# Fitting a helical minibinder to SlyB

How does a small protein grip a surface where long, charged side chains surround shallow patches of alanine and glycine? This largely helical site on the Flavobacterium SlyB protein poses that problem: nonpolar surface lies right beside groups that hold on to water. Our candidate is a two-helix minibinder. All structures and outcomes here come from computational prediction, not measurement, and real binding may differ.

Target sequence: MKSFLLSLVLCCSCFCFGQTAKDSIKLAKNTQKAQELTAKLVEQRTELAELEAKLIPIQEEAREKIEKAKASSSDNKRAASKLESDLDSRKKARRARNAGDQAADDAKQARKASDRLEDTEKDIKKLKSRIKSNEKKLEKLVQ

Starting binder: GIIIIKIIMKIINKLQKIIEDLQEIIKELRKNNPGSRKEISIIQKIIVITQKIIVKLLKIIEELLEEQ

The two are predicted to dock like this:
């Protein structure tokens, strides 16, 4: 009678201890994952803030270069019109050529500035998508 | 002679009209939609190429006038 009861108590204790230890290990594991993911999200949000701060001067440069290219294209058109009204003038031909060279250079610089803007916006979009994915993972870990 | 220069000037005028139209499209795309930046980049590449053609045509006019 005593021996049987002692065996039952020992079996119940071992079973309960095993379940408690398993639950504690799982909780520690999920807590570690949540801490790692939170640290990564902080790093990613810092990177995002840096990229968004850089976007402002990149947008302004693109705007400025596009306006400059528009102005030099207009100057080229005006110089070409003056040549058209005096087709024998070597002076007007040289002035139109010079205005054309400036317009070509300005158009190239506007394209380069716009490419930098596009690349930066792509980087921001990709980072935002990664952040959203990691936030969803963290939400699942915490329920 | 002058007939060839007149033909070249007609071509230059048409190319300049294309550039003006493309610049107006860029203005409208910038105003209306951040998602249009890929289209703006393509249009600007076309403008660069077109402006280079205009410069080459203007060089030909200079050369023709120097042969006089």
């Amino acid at each position: 009678m005593k021996s049987f009861l002692l065996s039952l108590v020992l079996c119940c204790s071992c079973f309960c201890f095993g379940q408690t230890a398993k639950d504690s290990i799982k909780l520690a594991k999920n807590t570690q994952k949540a801490q790692e993911l939170t640290a990564k999200l902080v790093e990613q949000r810092t990177e995002l803030a840096e990229l968004e701060a850089k976007l402002i001067p990149i947008q302004e440069e693109a705007r400025e270069k596009i306006e400059k290219a528009k102005a030099s294209s207009s100057d080229n058109k005006r110089a070409a019109s003056k040549l058209e009204s005096d087709l024998d003038s070597r002076k007007k031909a040289r002035r139109a050529r010079n205005a054309g060279d400036q317009a070509a250079d300005d158009a190239k610089q506007a394209r380069k500035a716009s490419d930098r803007l596009e690349d930066t916006e792509k980087d921001i979009k990709k980072l935002k998508s990664r952040i959203k994915s990691n936030e969803k993972k963290l939400e699942k870990l915490v329920q | 002679g002058i007939i060839i220069i007149k033909i070249i000037m007609k071509i230059i005028n048409k190319l300049q009209k294309i550039i003006e139209d493309l610049q107006e499209i860029i203005k409208e795309l910038r105003k209306n939609n951040p998602g249009s930046r890929k289209e703006i980049s393509i249009i600007q590449k076309i403008i660069v190429i077109t402006q280079k053609i205009i410069v080459k045509l203007l060089k030909i006019i200079e050369e023709l006038l120097e042969e006089q």

Each mutant is made from, and compared with, the template, meaning the best design so far. Replacements are always in the binder, and any residue numbered above 68 belongs to the target.

## 1. Ser41 and Leu58

Problem: What happens when helix 2 takes two replacements, Ser41 to Asn and Leu58 to Tyr?

Solution: The mutant is expected to be a much stronger binder and becomes the template. Position 41 moves its hydrogen bond from target Asp115 to Glu118. Tyr58 keeps leucine's packing against Ala96 and Arg97, adds Gly100 and hydrogen-bonds to Asn76, while binder Gln51 gains a bond to Ser73. Glycine plausibly leaves room for the ring, though neither replacement can be credited alone.

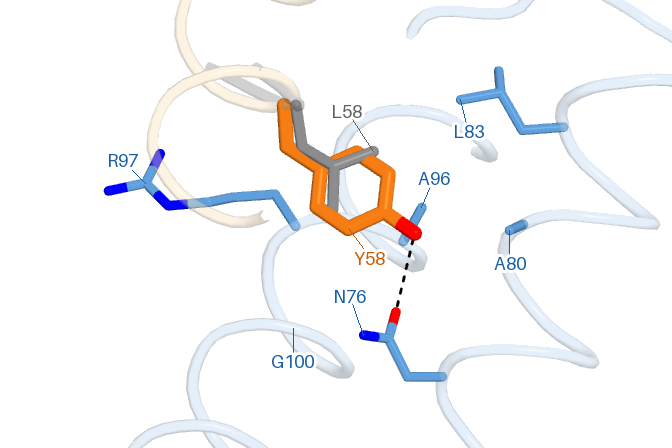
Leu58 to Tyr, with the old side chain gray, the new one orange, and target residues including Asn76, Ala96, Arg97 and Gly100 blue. Each close-up shows one of several predicted models, with close polar atoms joined by dashes; some don't hold up in repeat predictions, and the text doesn't count them.

## 2. Met9 and Lys59

Problem: How do two aromatic replacements fare, Met9 to Phe in helix 1 and Lys59 to Tyr in helix 2?

Solution: A much weaker binder is expected. In the template, Met9 rests on target Ala80 and Leu83, and Lys59 lies against the similarly charged Arg97. The mutant cannot be placed reliably, so there are no new contacts to explain the loss.

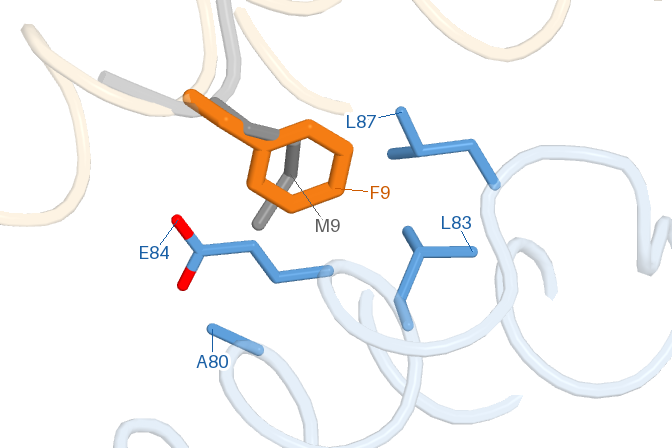
Met9 to Phe, near target Ala80, Leu83, Glu84 and Leu87.

## 3. Gln44 and Lys59

Problem: What follows from changing Gln44 to Lys and Lys59 to Val in helix 2?

Solution: This pair is expected to bind much more weakly. Gln44 had packed against target Arg111 and hydrogen-bonded to Ser114, with Lys59 against Arg97; the mutant's position is uncertain. Repulsion between Lys44 and Arg111 is possible, but cannot be separated from the effect of the valine.

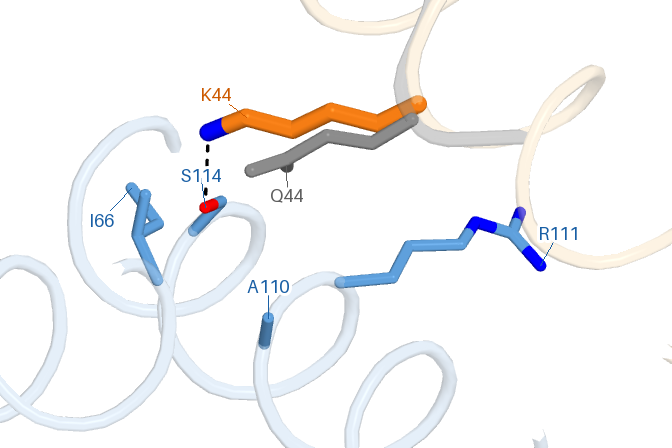
Gln44 to Lys, near target Ile66, Ala110, Arg111 and Ser114.

## 4. Glu20

Problem: Does shortening an acid in helix 1, Glu20 to Asp, matter?

Solution: Predicted binding is about the same, and the template stays. Either acid forms the salt bridge to target Lys77, so the shorter reach seems sufficient. Binder Gln23 and Gln51 both lose hydrogen bonds to Ser73 without evident cost.

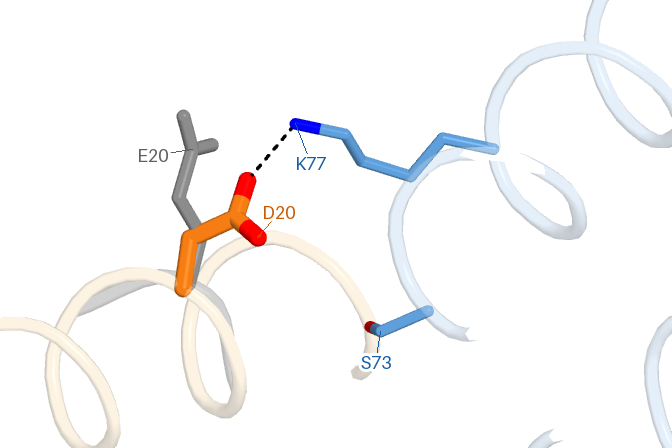
Glu20 to Asp, beside target Ser73 and Lys77.

## 5. Gln44

Problem: What about shortening an amide, Gln44 to Asn?

Solution: The mutant is expected to be a comparable binder and is not kept. Asparagine offers the same chemical group as glutamine, and it preserves both the contact with target Arg111 and the hydrogen bond to Ser114.

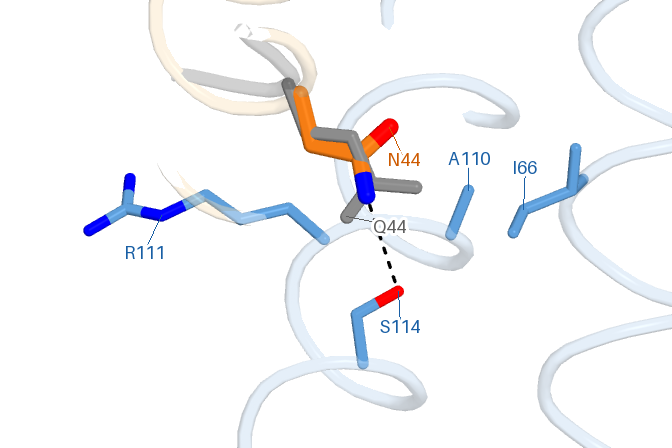
Gln44 to Asn, with target Ala110, Arg111 and Ser114.

## 6. Gln23

Problem: How does a nonpolar replacement in helix 1, Gln23 to Met, fare?

Solution: It is expected to make a much weaker binder. Methionine still touches target Lys70 and also lies against Ala69 and Ser73, but the hydrogen bonds to Ser73 from binder positions 23 and 51 disappear. Mutant 4 loses those bonds harmlessly, so their absence is an incomplete explanation. Perhaps covering the serine hydroxyl with a nonpolar group adds a penalty.

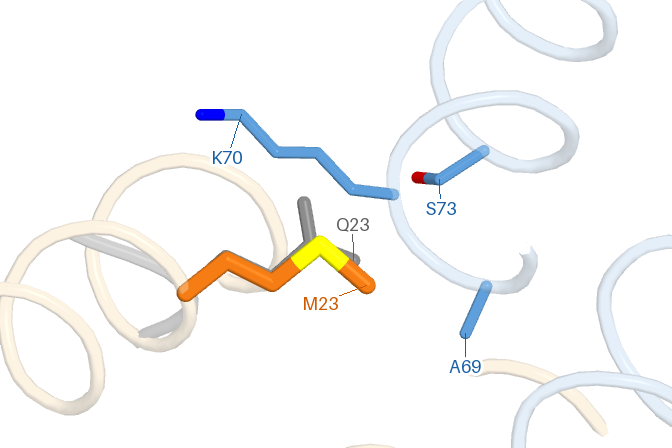
Gln23 to Met, beside target Ala69, Lys70 and Ser73.

## 7. Gln44

Problem: How does a nonpolar replacement in helix 2, Gln44 to Leu, fare?

Solution: A stronger binder is expected, and Leu44 joins the template. Leucine gives up the hydrogen bond to target Ser114, keeps contact with Arg111 and adds Ala110, while binder Asn41 takes over bonding to Ser114. The alanine methyl and the arginine's hydrocarbon stem probably suit leucine, and the serine still has a partner.

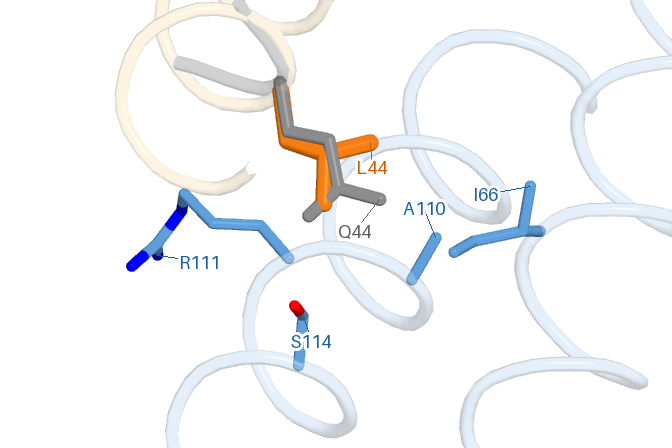
Gln44 to Leu, among target Ile66, Ala110, Arg111 and Ser114.

## 8. Asn41

Problem: What does exchanging an amide for a ring, Asn41 to Phe, do?

Solution: The mutant is expected to be a weaker binder. Asparagine hydrogen-bonds to target Ser114 and Glu118, whereas phenylalanine only leans on Asp115. A ring with no polar group seems poorly matched to this cluster of a hydroxyl and two acids.

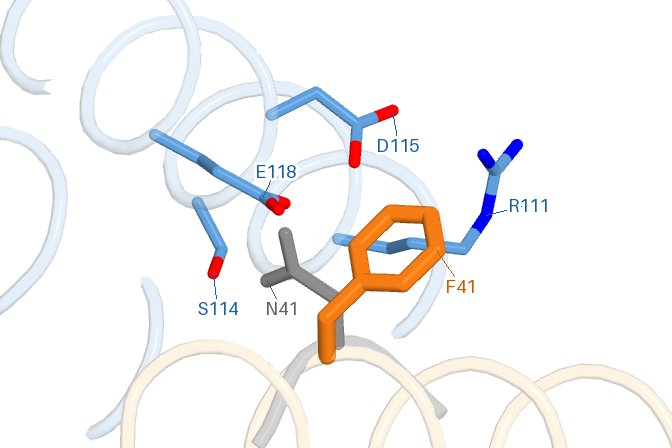
Asn41 to Phe, near target Ser114, Asp115 and Glu118.

## 9. Val55

Problem: What comes of an extra carbon in helix 2, Val55 to Leu?

Solution: Weaker binding is predicted. Leucine keeps valine's contacts with target Gly100 and Asp101 and also reaches Arg97. Binder Gln51 gains a hydrogen bond to Asn76, while binder Gln23 loses its bond to Ser73. The contacts give no clear cause, though extra bulk may disturb the close approach of the helices.

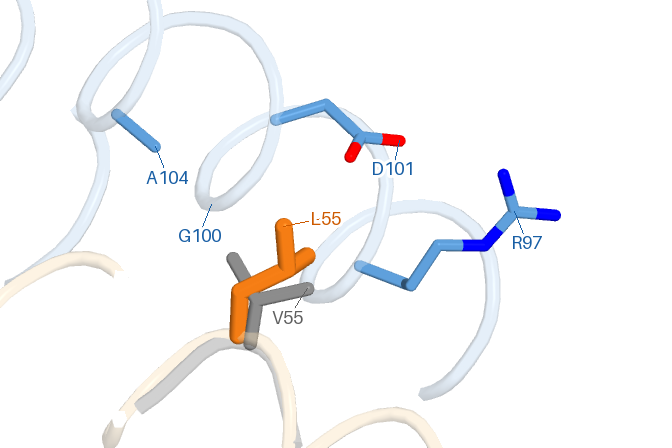
Val55 to Leu, with target Arg97, Gly100, Asp101 and Ala104.

## 10. Gln68

Problem: Does replacing the binder's last residue, Gln68 to Met, make a difference?

Solution: Expected binding is essentially unchanged, so glutamine stays. It only grazes target Asp88, and methionine only grazes Arg90. This loop position probably lies too far out for its chemistry to count.

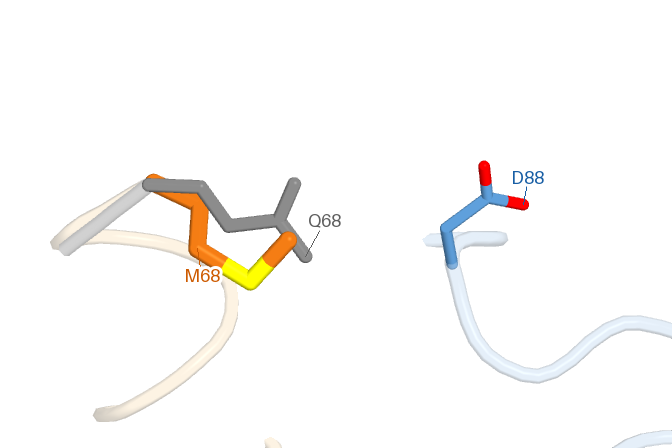
Gln68 to Met, near target Asp88.

## 11. Met9 and Lys38

Problem: What results from Met9 to Asn together with Lys38 to Tyr in helix 2?

Solution: The result is expected to be a weaker binder. Position 9 shifts from target Ala80 and Leu83 to Glu84 and Leu87, and binder Ile61 also loses Leu83. Lys38 had brushed Glu118, while Tyr38 finds no lasting partner. Uncovering the nonpolar Leu83 may be costly, but either replacement could contribute.

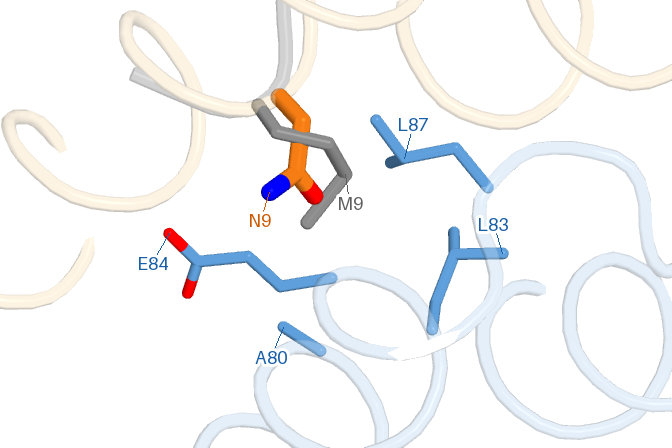
Met9 to Asn, near target Ala80, Leu83, Glu84 and Leu87.

## 12. Lys6 and Met9

Problem: How does helix 1 respond to Lys6 to Tyr plus Met9 to Arg?

Solution: The prediction is a much weaker binder. Tyr6 touches target Leu87, as lysine does. Arg9 leaves Ala80 and Leu83 for Leu87 and a salt bridge with Glu84. Binder Ile61 again loses Leu83, and the hydrogen bonds to Ser73 vanish. The new charge pair apparently cannot offset the combined disturbance.

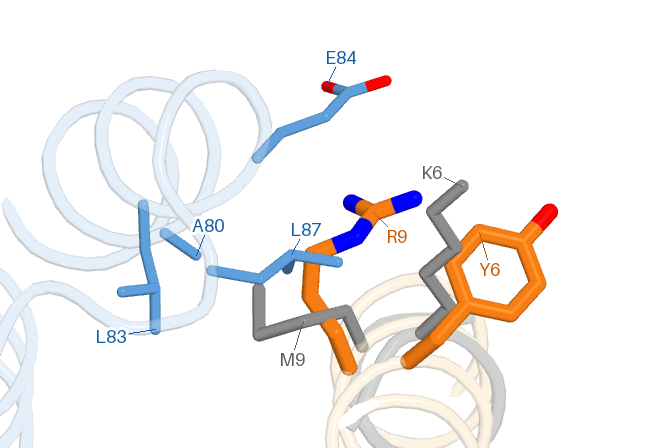
Met9 to Arg and Lys6 to Tyr, with target Leu83, Glu84 and Leu87.

## 13. Asn41 and Lys59

Problem: What happens when Asn41 to Tyr accompanies a charge reversal, Lys59 to Glu?

Solution: This mutant is expected to be a far weaker binder. Glu59 turns the like-charge pairing with target Arg97 into a salt bridge. Tyr41, however, exchanges asparagine's hydrogen bonds to Ser114 and Glu118 for packing and a bond to the Glu118 backbone. Binder Leu44 loses Ala110 and Arg111, and binder Arg37 shifts its packing from Glu118 to Glu121. The ring may pry this region apart, although Glu59 is not tested alone.

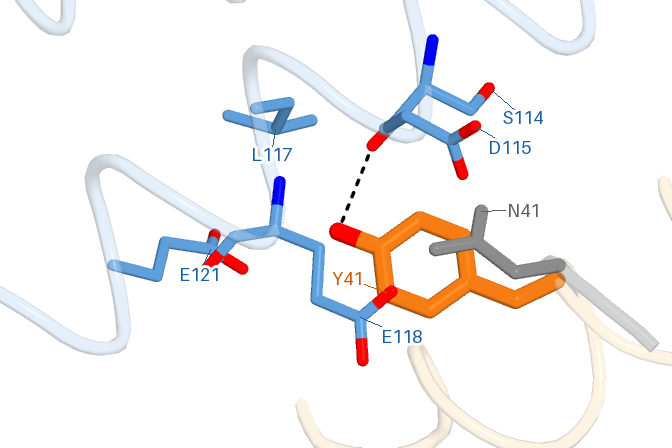
Asn41 to Tyr, among target Ser114, Asp115, Glu118 and Glu121.

## 14. Asn41

Problem: What does trimming Asn41 to Ala do?

Solution: A much weaker binder is expected. Alanine's methyl scarcely reaches target Ser114 and Glu118 and cannot hydrogen-bond to them. Since both small and large nonpolar residues lose ground here, polar bonding is probably what this position contributes.

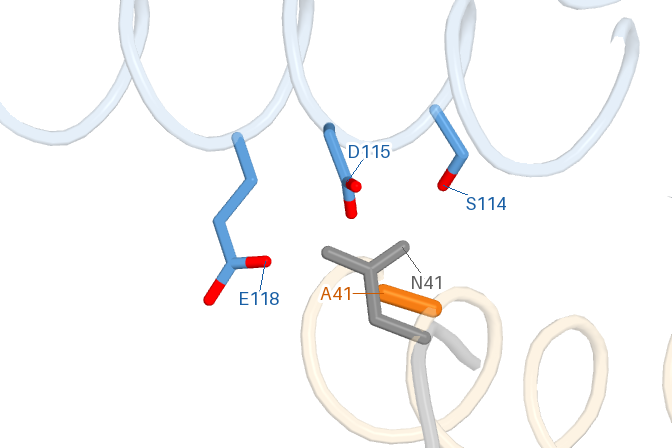
Asn41 to Ala, beside target Ser114, Asp115 and Glu118.

## 15. Gln16 and Arg37

Problem: What follows from Gln16 to Leu in helix 1 with Arg37 to Gln in helix 2?

Solution: The mutant is expected to be a stronger binder, and both replacements enter the template. Position 16 moves from target Lys77 to Asn76. Gln37 gives up arginine's salt bridge to Glu121 but lies against Leu117, Glu118 and Glu121 and hydrogen-bonds to the side chain and backbone of Ser114. Binder Asn41 also gains a bond to that backbone. This network may outweigh the lost charge pair, though Leu16's share is unknown.

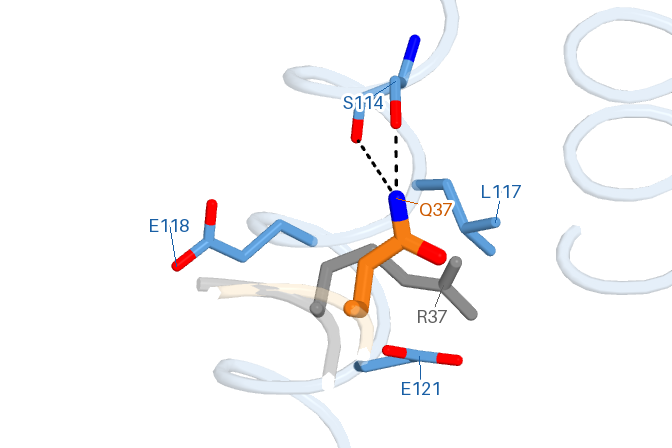
Arg37 to Gln, with target Ser114, Leu117, Glu118 and Glu121.

## 16. Met9

Problem: What does trimming Met9 to Ala do?

Solution: A binder of similar strength is expected, and Met9 stays. Alanine loses target Ala80 and Leu83 and merely brushes Leu87, while binder Leu16 gains Lys77 and binder Gln51 bonds to Asn76. Methionine's packing thus looks dispensable. Earlier losses involving this position may instead reflect the incoming side chains or their companion replacements.

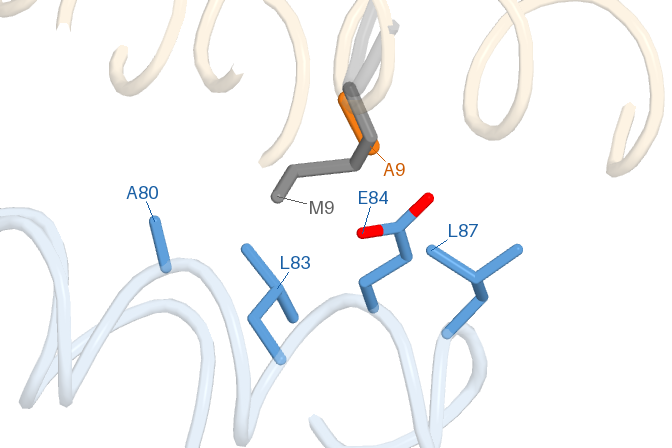
Met9 to Ala, near target Ala80, Leu83 and Leu87.

## 17. Gln37 and Tyr58

Problem: How do Gln37 to Met and Tyr58 to Lys fare together?

Solution: They are expected to give a much weaker binder. Met37 keeps target Leu117 and Glu118 but loses the bonds to Ser114. Lys58 still bonds to Asn76 and adds a bond to the Ala96 backbone, yet leaves Gly100 and brings positive charge beside Arg97. In the binder, Asn41 also loses the Ser114 backbone, Gln51 loses Ser73 and Val55 loses Asp101. Either replacement could be responsible.

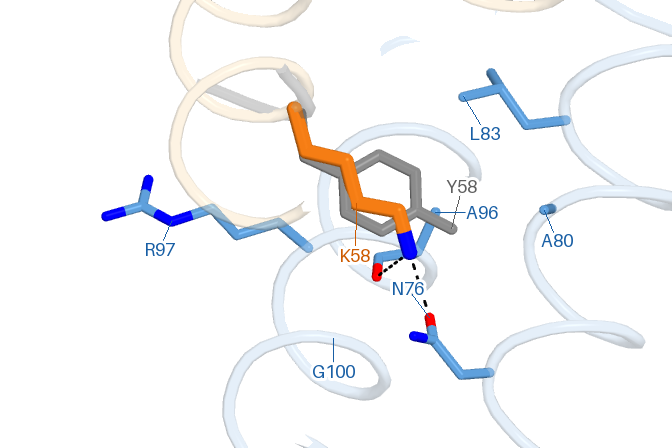
Tyr58 to Lys, among target Asn76, Ala96, Arg97 and Gly100.

## 18. Asn41

Problem: What does exchanging an amide for a hydroxyl, Asn41 to Thr, do?

Solution: Predicted binding holds about level, and the template keeps asparagine. Threonine lacks the bonds to target Asp115 and the Ser114 backbone but retains those to the Ser114 and Glu118 side chains, suggesting that these are the important ones.

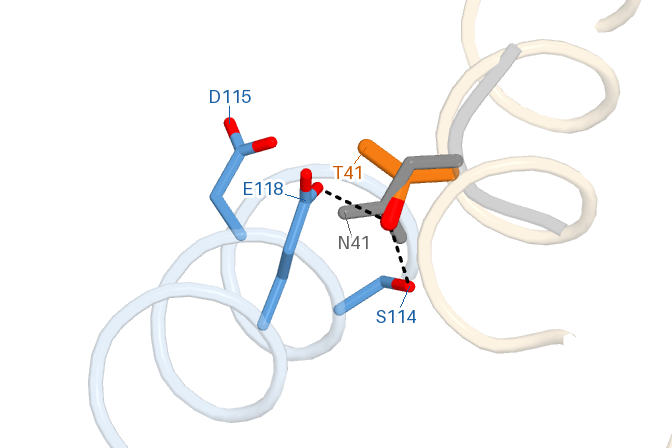
Asn41 to Thr, beside target Ser114, Asp115 and Glu118.

## 19. Ile26 and Gln51

Problem: What results from Ile26 to Val in helix 1 with Gln51 to Ile in helix 2?

Solution: The mutant is expected to bind about equally well and is not adopted. Val26 settles against target Ile66, which isoleucine hardly touches. Ile51 keeps Ala103 and Ala104 but loses the bond to Ser73. In the binder, Leu16 moves to Lys77, Leu44 loses Ala110 and Tyr58 loses Gly100. Gains and losses may cancel, or each may be small.

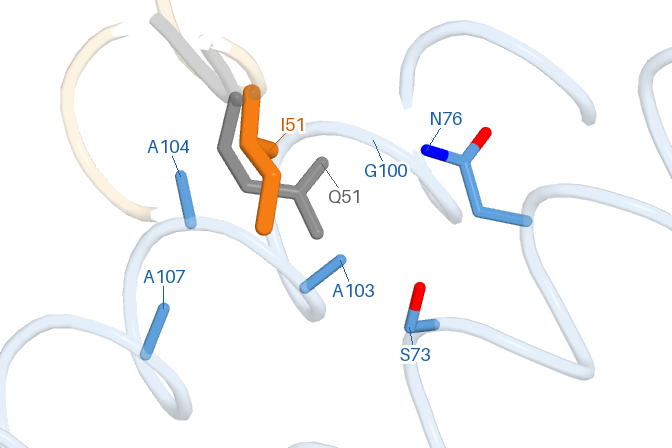
Gln51 to Ile, near target Ser73, Asn76, Ala103 and Ala104.

## What the target asks of a binder

The best design overall is mutant 15, expected to be a much stronger binder than the start and with a confidently predicted interface. It carries Gln16 to Leu, Arg37 to Gln, Ser41 to Asn, Gln44 to Leu and Leu58 to Tyr.

Final binder: GIIIIKIIMKIINKLLKIIEDLQEIIKELRKNNPGSQKEINIILKIIVITQKIIVKLYKIIEELLEEQ

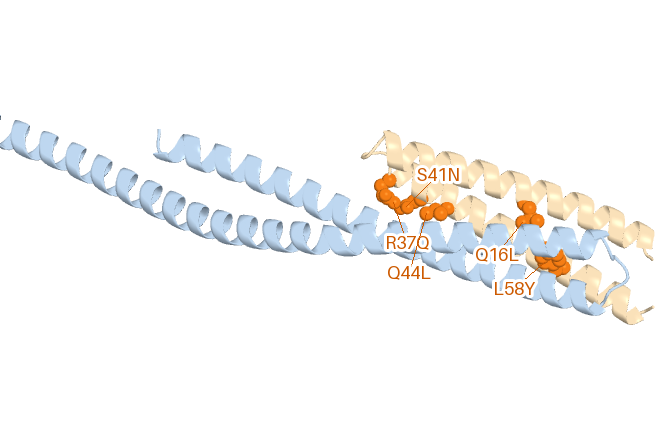
The final complex, with the target pale blue, the binder pale orange and side chains that differ from the start as orange spheres.

The predictions favor neutral hydrogen-bonding groups facing target Ser114 and Glu118. The clearest case is Asn or Thr at binder position 41, with Gln37 supported only by paired replacements. Further along helix 2, they favor Leu44 against target Ala110 and Arg111, and the compact Val55 over Gly100. Tyr58, also judged only in pairs, combines packing with a bond to Asn76.

In helix 1, they favor Gln over Met at position 23 and accept either acid at position 20, opposite target Lys77. Binder Ile2, Ile5, Val48, Ile61 and Leu65 supply further packing and Glu62 pairs with Arg97, though none of these is varied. Position 9 tolerates Ala, and position 68 tolerates Met.

The predictions argue against nonpolar or aromatic residues at 41 and against leucine at 55. Less certainly, since the evidence comes from pairs, they disfavor Phe, Asn or Arg at 9, lysine at 44 or 58, and replacing Lys59. An added salt bridge does not ensure stronger predicted binding, so check what each replacement does to its neighbors' contacts too.